Biochemist: The target is the large polyvalent protein associated domain-containing protein from Flavobacteriales.

Target sequence: METKEFKIQVPEGYEIDIKHSTFENIIFRKVERKLPKKWEDLENVNGHYVDSWGDVRCYYGVNTPDHTNKNIFPTKEEAEACVALAQLCQLRDRYNDGWKPNWNSKAETKYVIEIFKNNIAKNLYGGKRRILAFKTEELRDKFLENFEDLIEIAKPLL

Starting minibinder: GEAEEDEPAFFEIDGTRVIAEFFKESDETLLVVARVIRNPRISAAGVDLSGLGARISPNSPPSNIQVEFIMPKGVEVDEVERQVARIVRALQRR

Here is the predicted structure of the unmutated complex.
Amino acid sequence: METKEFKIQVPEGYEIDIKHSTFENIIFRKVERKLPKKWEDLENVNGHYVDSWGDVRCYYGVNTPDHTNKNIFPTKEEAEACVALAQLCQLRDRYNDGWKPNWNSKAETKYVIEIFKNNIAKNLYGGKRRILAFKTEELRDKFLENFEDLIEIAKPLL
Amino acid sequence: GEAEEDEPAFFEIDGTRVIAEFFKESDETLLVVARVIRNPRISAAGVDLSGLGARISPNSPPSNIQVEFIMPKGVEVDEVERQVARIVRALQRR
């Protein structure tokens, strides 16, 4: 028995809607990549974490989200940056000696260290929030002088 | 582009760096806070900016001259730069 075949041309970015198609009327629907709407929707959490001793450890396997794995970074560099950032926040608070930036005060100048075009940079803002913010230019400059290497490690999270 | 809240603008006027931030003042206006970076060519001493619609902030920090002025919402960054240029030139030593 002889047969003939027709190849259906599927438009780019579409798929056949089997539920709504008939042999006489093929319906195409747009393929949508489902993005998670909450952390628990992730199919797997793998990467690196910071243990209770401050060491970066691997965490790989078939690991669905749960209460035990909320601290997994996708890369070693991000996990290392997490440690460095925690150290920098402690050092910043010590340099500021209890001063806290008021980011709702447009008149209060904050002297900041930020990442600009992938490089450590100095700036000053009234309203543009930065984690590494200092009361005075002298404190900001001394901090950068002393901790440039640590800031470089933290860069992925700045 | 238009001046937007929480998007600082960076200018250089006659070799002087300026950092401008934009804040809501009313439904139709923005407050511009411009920090003119200290250098030997710039002084606030005896300068009155009121003829330009601007003032030097009473709490201006030592590392910059902080100047405040009002612009309409929707103002282009280039128009802000022209006003900043007038201010910077008024701050230049004679």

Structural biologist: Every structure and binding outcome here is a prediction, with nothing measured.

Biochemist: What does the first trial, R35M+P61S, do to the binder?

Structural biologist: Computed binding goes down sharply, leaving no reliable pose. Binder Arg35 hydrogen-bonds to the target's Lys106 backbone and Thr109, and rests against Leu124. Methionine lacks arginine's hydrogen-bond donors, which probably matters more than losing binder Pro61, a loop residue that only grazes the target.

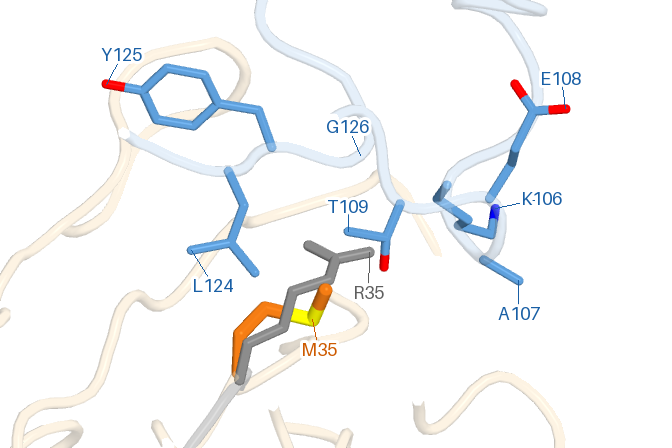
R35M is overlaid on the earlier pose near target Lys106, Thr109 and Leu124, with the old side chain gray, the new one orange and target residues blue. In every panel, a dashed line is a polar contact in that particular model; the description keeps to bonds found in a majority of the models.

Biochemist: What about E21S+F23Y+N59F+Q66W?

Structural biologist: That is expected to hurt badly. Binder Glu21, on strand 2, hydrogen-bonds to the backbone of the target's Gly126, Gly127 and Lys128 loop. Serine may be too short to reach, though the other swaps all add bulk at contact positions.

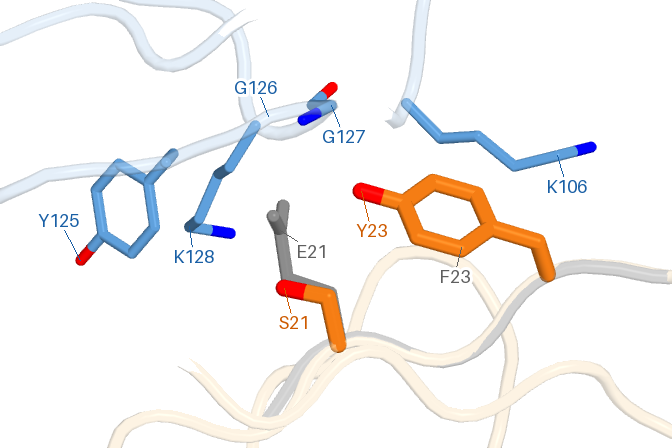
E21S+F23Y is overlaid on the earlier pose beside target Lys106 and Tyr125 through Lys128.

Biochemist: And D6Y+R35G?

Structural biologist: It is predicted to be strongly deleterious. Binder Asp6 only brushes target Lys128, so I suspect the removal of the binder's Arg35 side chain. Glycine may also loosen strand 3.

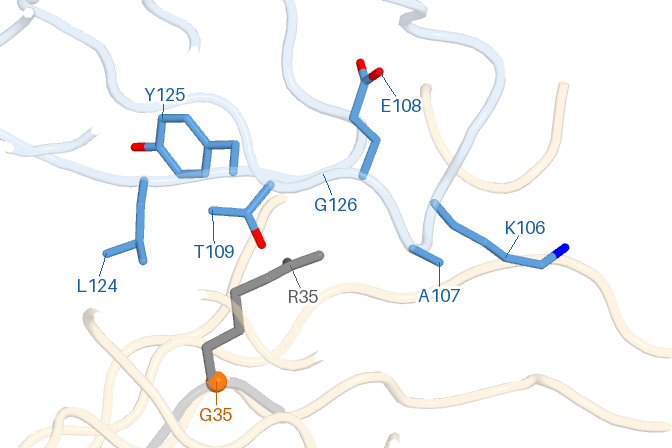
R35G is placed on the earlier pose near target Lys106, Thr109 and Leu124.

Biochemist: How does L31F+I37V+N59H fare?

Structural biologist: It is superior by the score and becomes the working design. Binder Phe31 lies against target Lys106 as leucine did, while the smaller Val37 nearly loses touch with target Leu124. Binder His59 rests on target Ala107, replacing a hydrogen bond to its backbone. These contacts don't readily explain the gain.

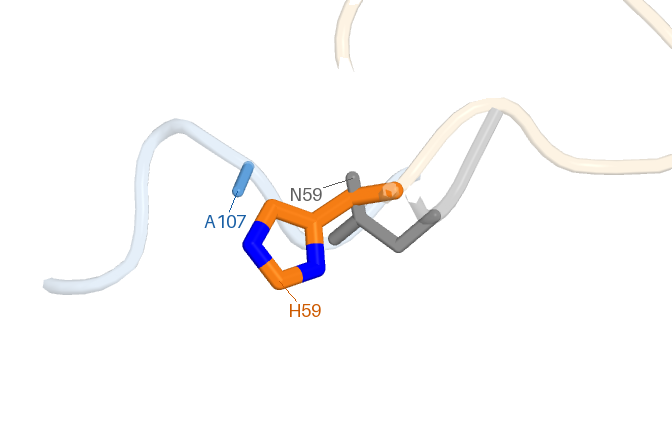
N59H is shown beside target Ala107.

Biochemist: From there, what does F10L+F23K+R35K+P61D do?

Structural biologist: It is predicted to destabilize the complex severely. The binder gives up the Phe10 ring on target Tyr125 and the Phe23 ring on target Lys106 and Gly127. Lysine keeps binder Arg35's charge but lacks its branched hydrogen-bonding head. Any of these could contribute.

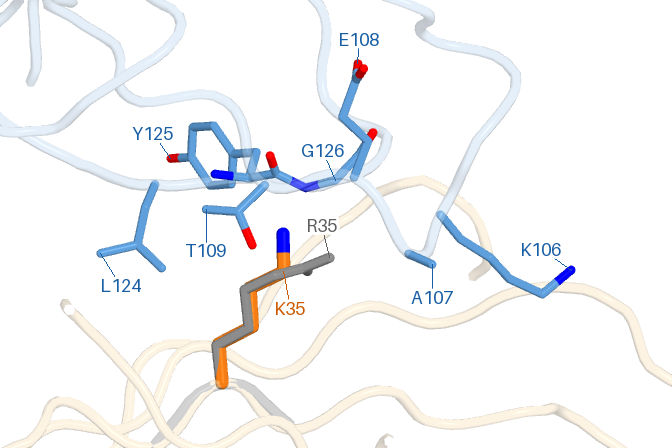
R35K is superimposed on the earlier pose near target Lys106 and Thr109.

Biochemist: And F31D+R35L+V37L, all on strand 3?

Structural biologist: That trial is far inferior by the score. Aspartate could in principle suit target Lys106, but leucine cannot reproduce binder Arg35's hydrogen bonds, and no dependable pose emerges.

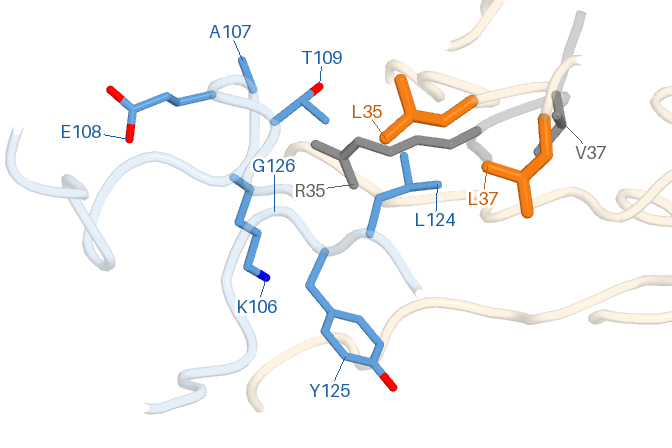
R35L+V37L appears with target Lys106, Thr109 and Leu124.

Biochemist: What happens with P8G+F10L+R17K+E21D?

Structural biologist: Computed binding falls steeply. Binder Pro8 and Phe10 both sit against target Tyr125, and both shrink. Aspartate retains binder Glu21's charge but is a carbon shorter, so it may miss the target loop's backbone.

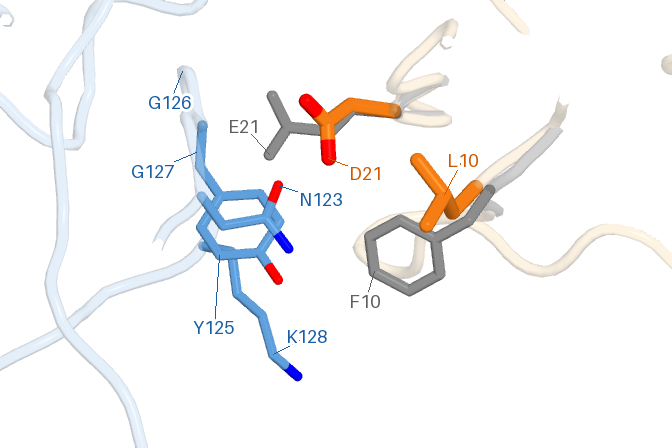
E21D+F10L is overlaid on the earlier pose by target Tyr125 through Lys128.

Biochemist: How about I19M+Q66W?

Structural biologist: The pair is expected to hurt greatly. Binder Ile19 nestles against target Leu124 and Tyr125, where flexible methionine may fit less well. Binder Gln66 only skims target Lys106, Ala107 and Thr109, but tryptophan could crowd them. The effects can't be separated.

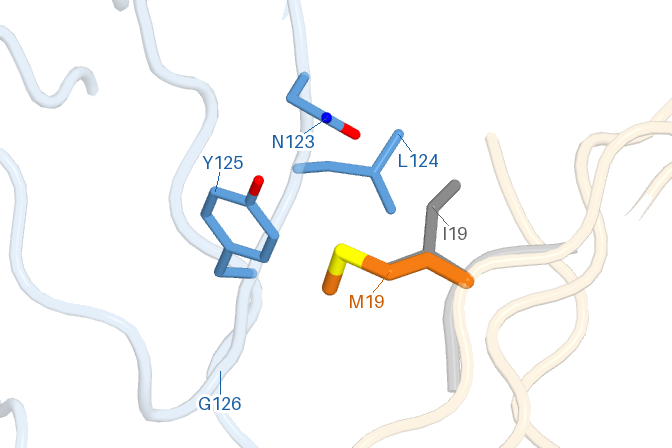
I19M is placed on the earlier pose beside target Leu124 and Tyr125.

Biochemist: What comes of H59E+S63D?

Structural biologist: It is predicted to be beneficial, and both swaps join the working design. Binder Glu59 still rests on target Ala107. Binder Asp63 loses serine's hydrogen bond to target Tyr111 and sits near the like-charged target Glu137, which looks unfavorable, and binder Asp6 loses a backbone hydrogen bond to target Lys128. Compensation may lie elsewhere: binder Arg38 gains a salt bridge and binder Asn64 a hydrogen bond with Glu137, while binder Arg17 hydrogen-bonds to target Asn123.

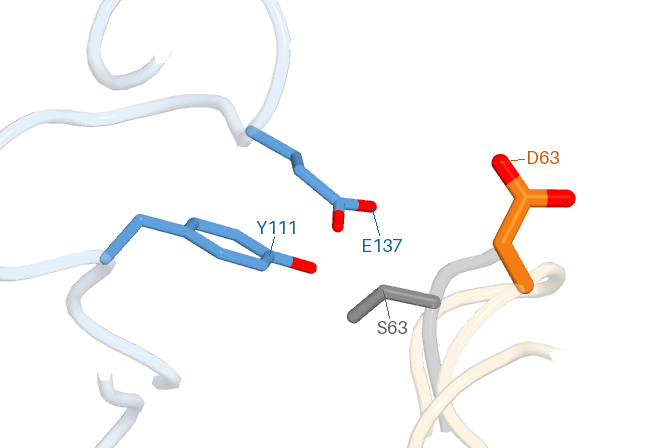
S63D is shown with target Tyr111 and Glu137.

Biochemist: And E21Q+F31M?

Structural biologist: Computed binding goes far down. Glutamine has binder Glu21's length without its charge, which suggests the target loop's backbone prefers a carboxylate. However, the binder's Phe31 ring on target Lys106 disappears too.

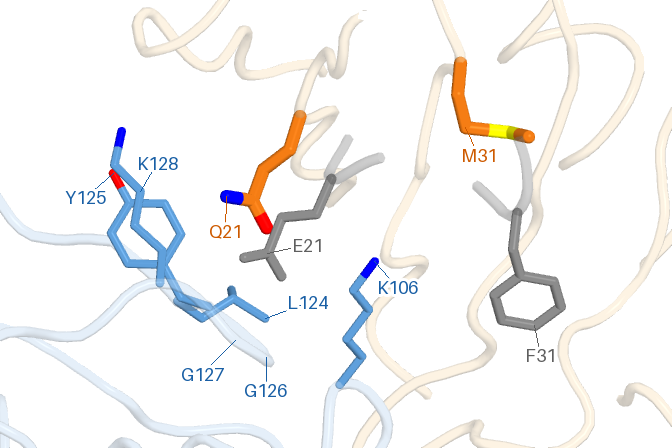
E21Q+F31M appears beside target Lys106 and Gly126 through Lys128.

Biochemist: What does D6E+E21L+F23L+E59V give?

Structural biologist: It is predicted to be highly deleterious, with no trustworthy pose. Leucine's side chain cannot accept the hydrogen bonds that binder Glu21 does, a plausible cause, and losing the binder's Phe23 ring may compound it.

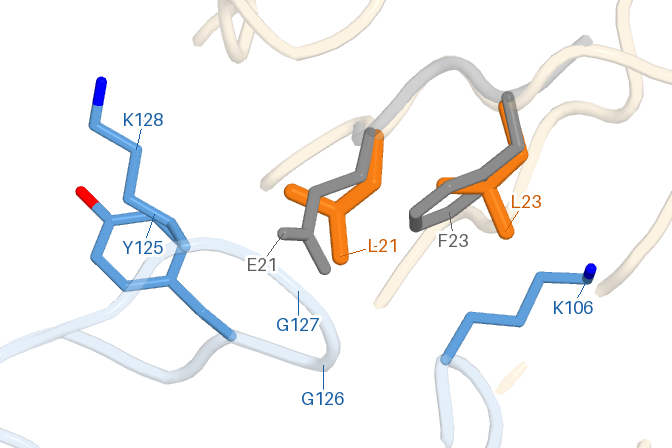
E21L+F23L is superimposed on the earlier pose near target Lys106 and Gly126 through Lys128.

Biochemist: How about F31E+V37I+P61G+N64H?

Structural biologist: This set is predicted to stabilize the complex and becomes the working design. Binder Glu31 stays against target Lys106 and adds a salt bridge, while the restored Ile37 regains its packing with target Leu124. Binder His64 trades asparagine's hydrogen bond with target Glu137 for one with target Thr109, and binder Gly61 makes no lasting contact.

Elsewhere, binder Asp6 and Asp63 hydrogen-bond to target Lys128 and Tyr111 respectively, while binder Arg17 loses its hydrogen bond and Arg38 its salt bridge. Charge pairing and fuller packing could explain the gain, but no swap is isolated.

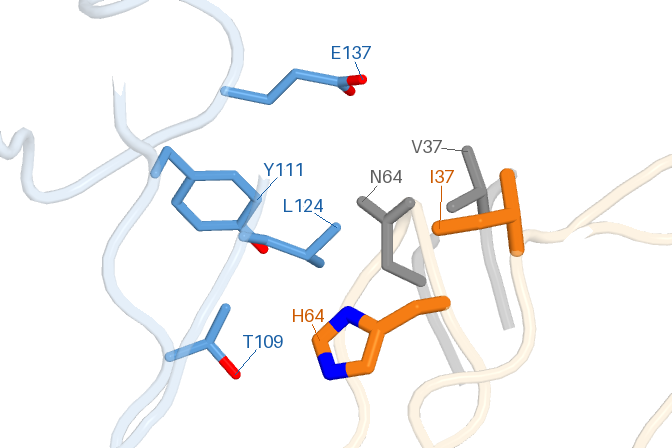
N64H+V37I is shown with target Thr109, Tyr111, Leu124 and Glu137.

Biochemist: What follows from F10W+F23G+R35V+H64Y?

Structural biologist: It is much inferior by the score. Binder Arg35 and His64 both hydrogen-bond to target Thr109, and both are replaced, while glycine removes the binder's Phe23 ring. Several losses probably add up.

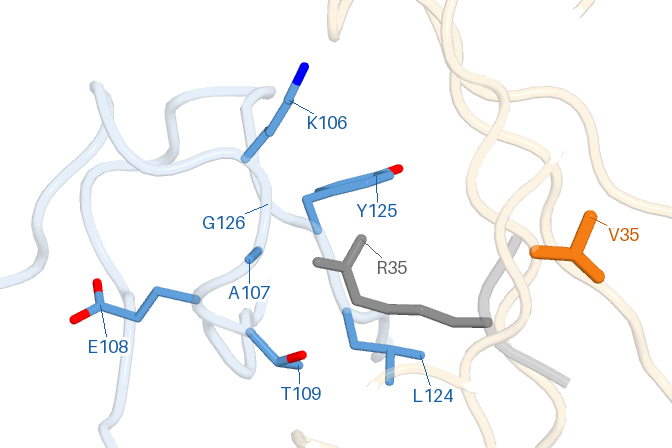
R35V is overlaid on the earlier pose by target Lys106, Thr109 and Leu124.

Biochemist: And F23L+E31R+E59M?

Structural biologist: That is expected to hurt, though less drastically. Binder Leu23 hardly reaches target Lys106, and binder Arg31 loses the salt bridge and any stable contact, as might happen when positive charges meet. Binder Met59 stays on target Ala107. New backbone hydrogen bonds from binder Glu5 and Phe22 to Lys106 apparently don't compensate, and binder Asp6 loses its bond to target Lys128.

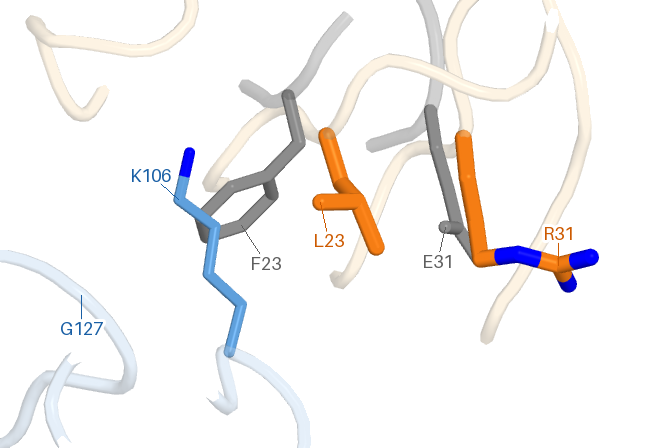
F23L+E31R appears with target Lys106 and Gly127.

Biochemist: What about R35I+D63H?

Structural biologist: Computed binding drops a long way. Histidine removes the binder's negative charge near target Glu137, but may disturb the hydrogen bond to target Tyr111. Losing binder Arg35's reach and polar head is the likelier cause.

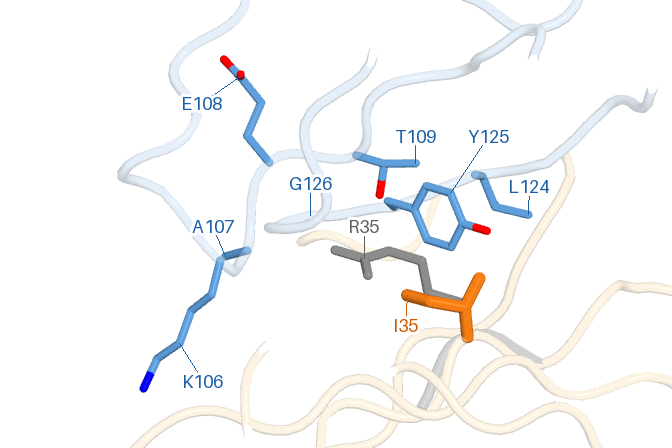
R35I is placed on the earlier pose near target Lys106 and Thr109.

Biochemist: How does I19V+E31L+R35D do?

Structural biologist: It is predicted to destabilize the complex greatly. Valine offers less surface to target Leu124 and Tyr125, leucine cannot form a salt bridge with target Lys106, and aspartate reverses binder Arg35's charge. Each is a plausible cost.

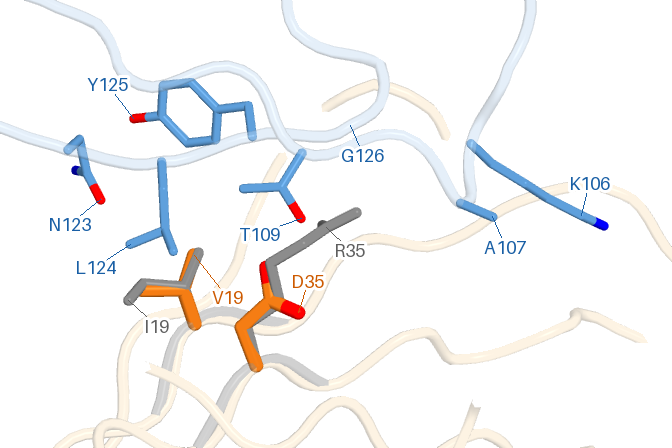
R35D+I19V is superimposed on the earlier pose beside target Thr109, Leu124 and Tyr125.

Biochemist: And I19E+Q66W?

Structural biologist: This trial is predicted to be severely deleterious. Glutamate would put a charge against target Leu124 and Tyr125, a largely nonpolar surface. Binder Gln66 now hydrogen-bonds to the target's Ala107 backbone and Thr109, which tryptophan probably cannot match.

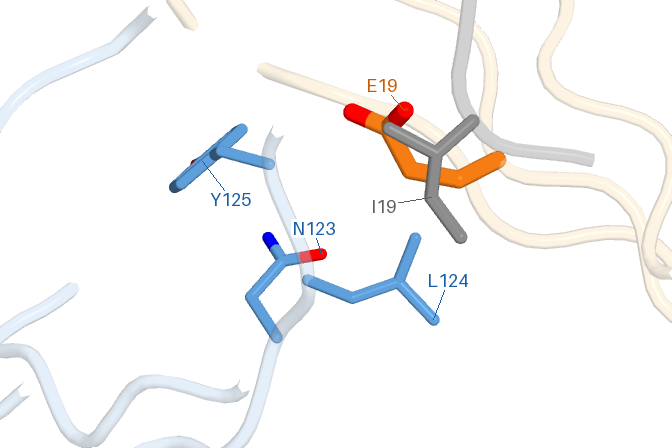
I19E is shown with target Asn123, Leu124 and Tyr125.

Biochemist: Which design is best overall?

Structural biologist: The working design carrying L31E+N59E+P61G+S63D+N64H, with binder position 37 back at isoleucine. It is far superior to the start by the score, and its interface is predicted with confidence.

Its sequence: GEAEEDEPAFFEIDGTRVIAEFFKESDETLEVVARVIRNPRISAAGVDLSGLGARISPESGPDHIQVEFIMPKGVEVDEVERQVARIVRALQRR

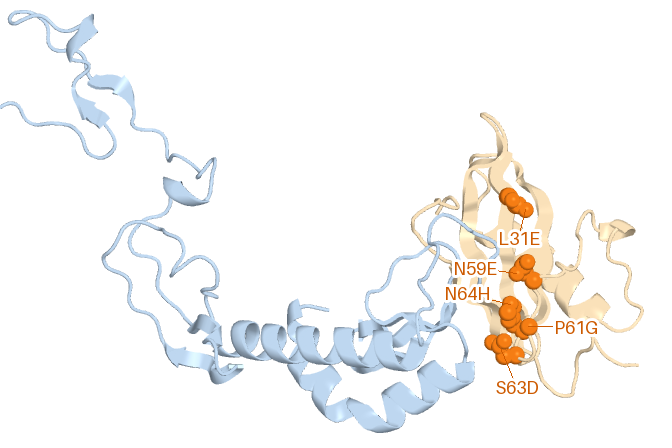
The whole final complex shows the target in pale blue and the binder in pale orange, with side chains that differ from the start as orange spheres.

Biochemist: So what does this target want from a binder?

Structural biologist: The predictions favor long, charged side chains that reach the backbone of its loops: binder Glu21 for target Gly126 through Lys128, and binder Arg35 for target Lys106, with a further bond to Thr109. Every trial replacing either fares far worse, even with similar residues, although other swaps always come along.

They also favor nonpolar packing, with binder Pro8, Phe10, Ile19 and Ile37 around target Leu124 and Tyr125, and binder Phe23 against target Lys106 and Gly127. The best design pairs binder Glu31 with target Lys106 and offers the polar His64 and Gln66 to target Thr109. Binder loop positions 59, 61 and 63 seem more tolerant.

On the binder, the predictions argue against shortening or neutralizing Glu21 or Arg35 and, more tentatively, against replacing Ile19, losing the ring at 23, a positive charge at 31, or tryptophan at 66.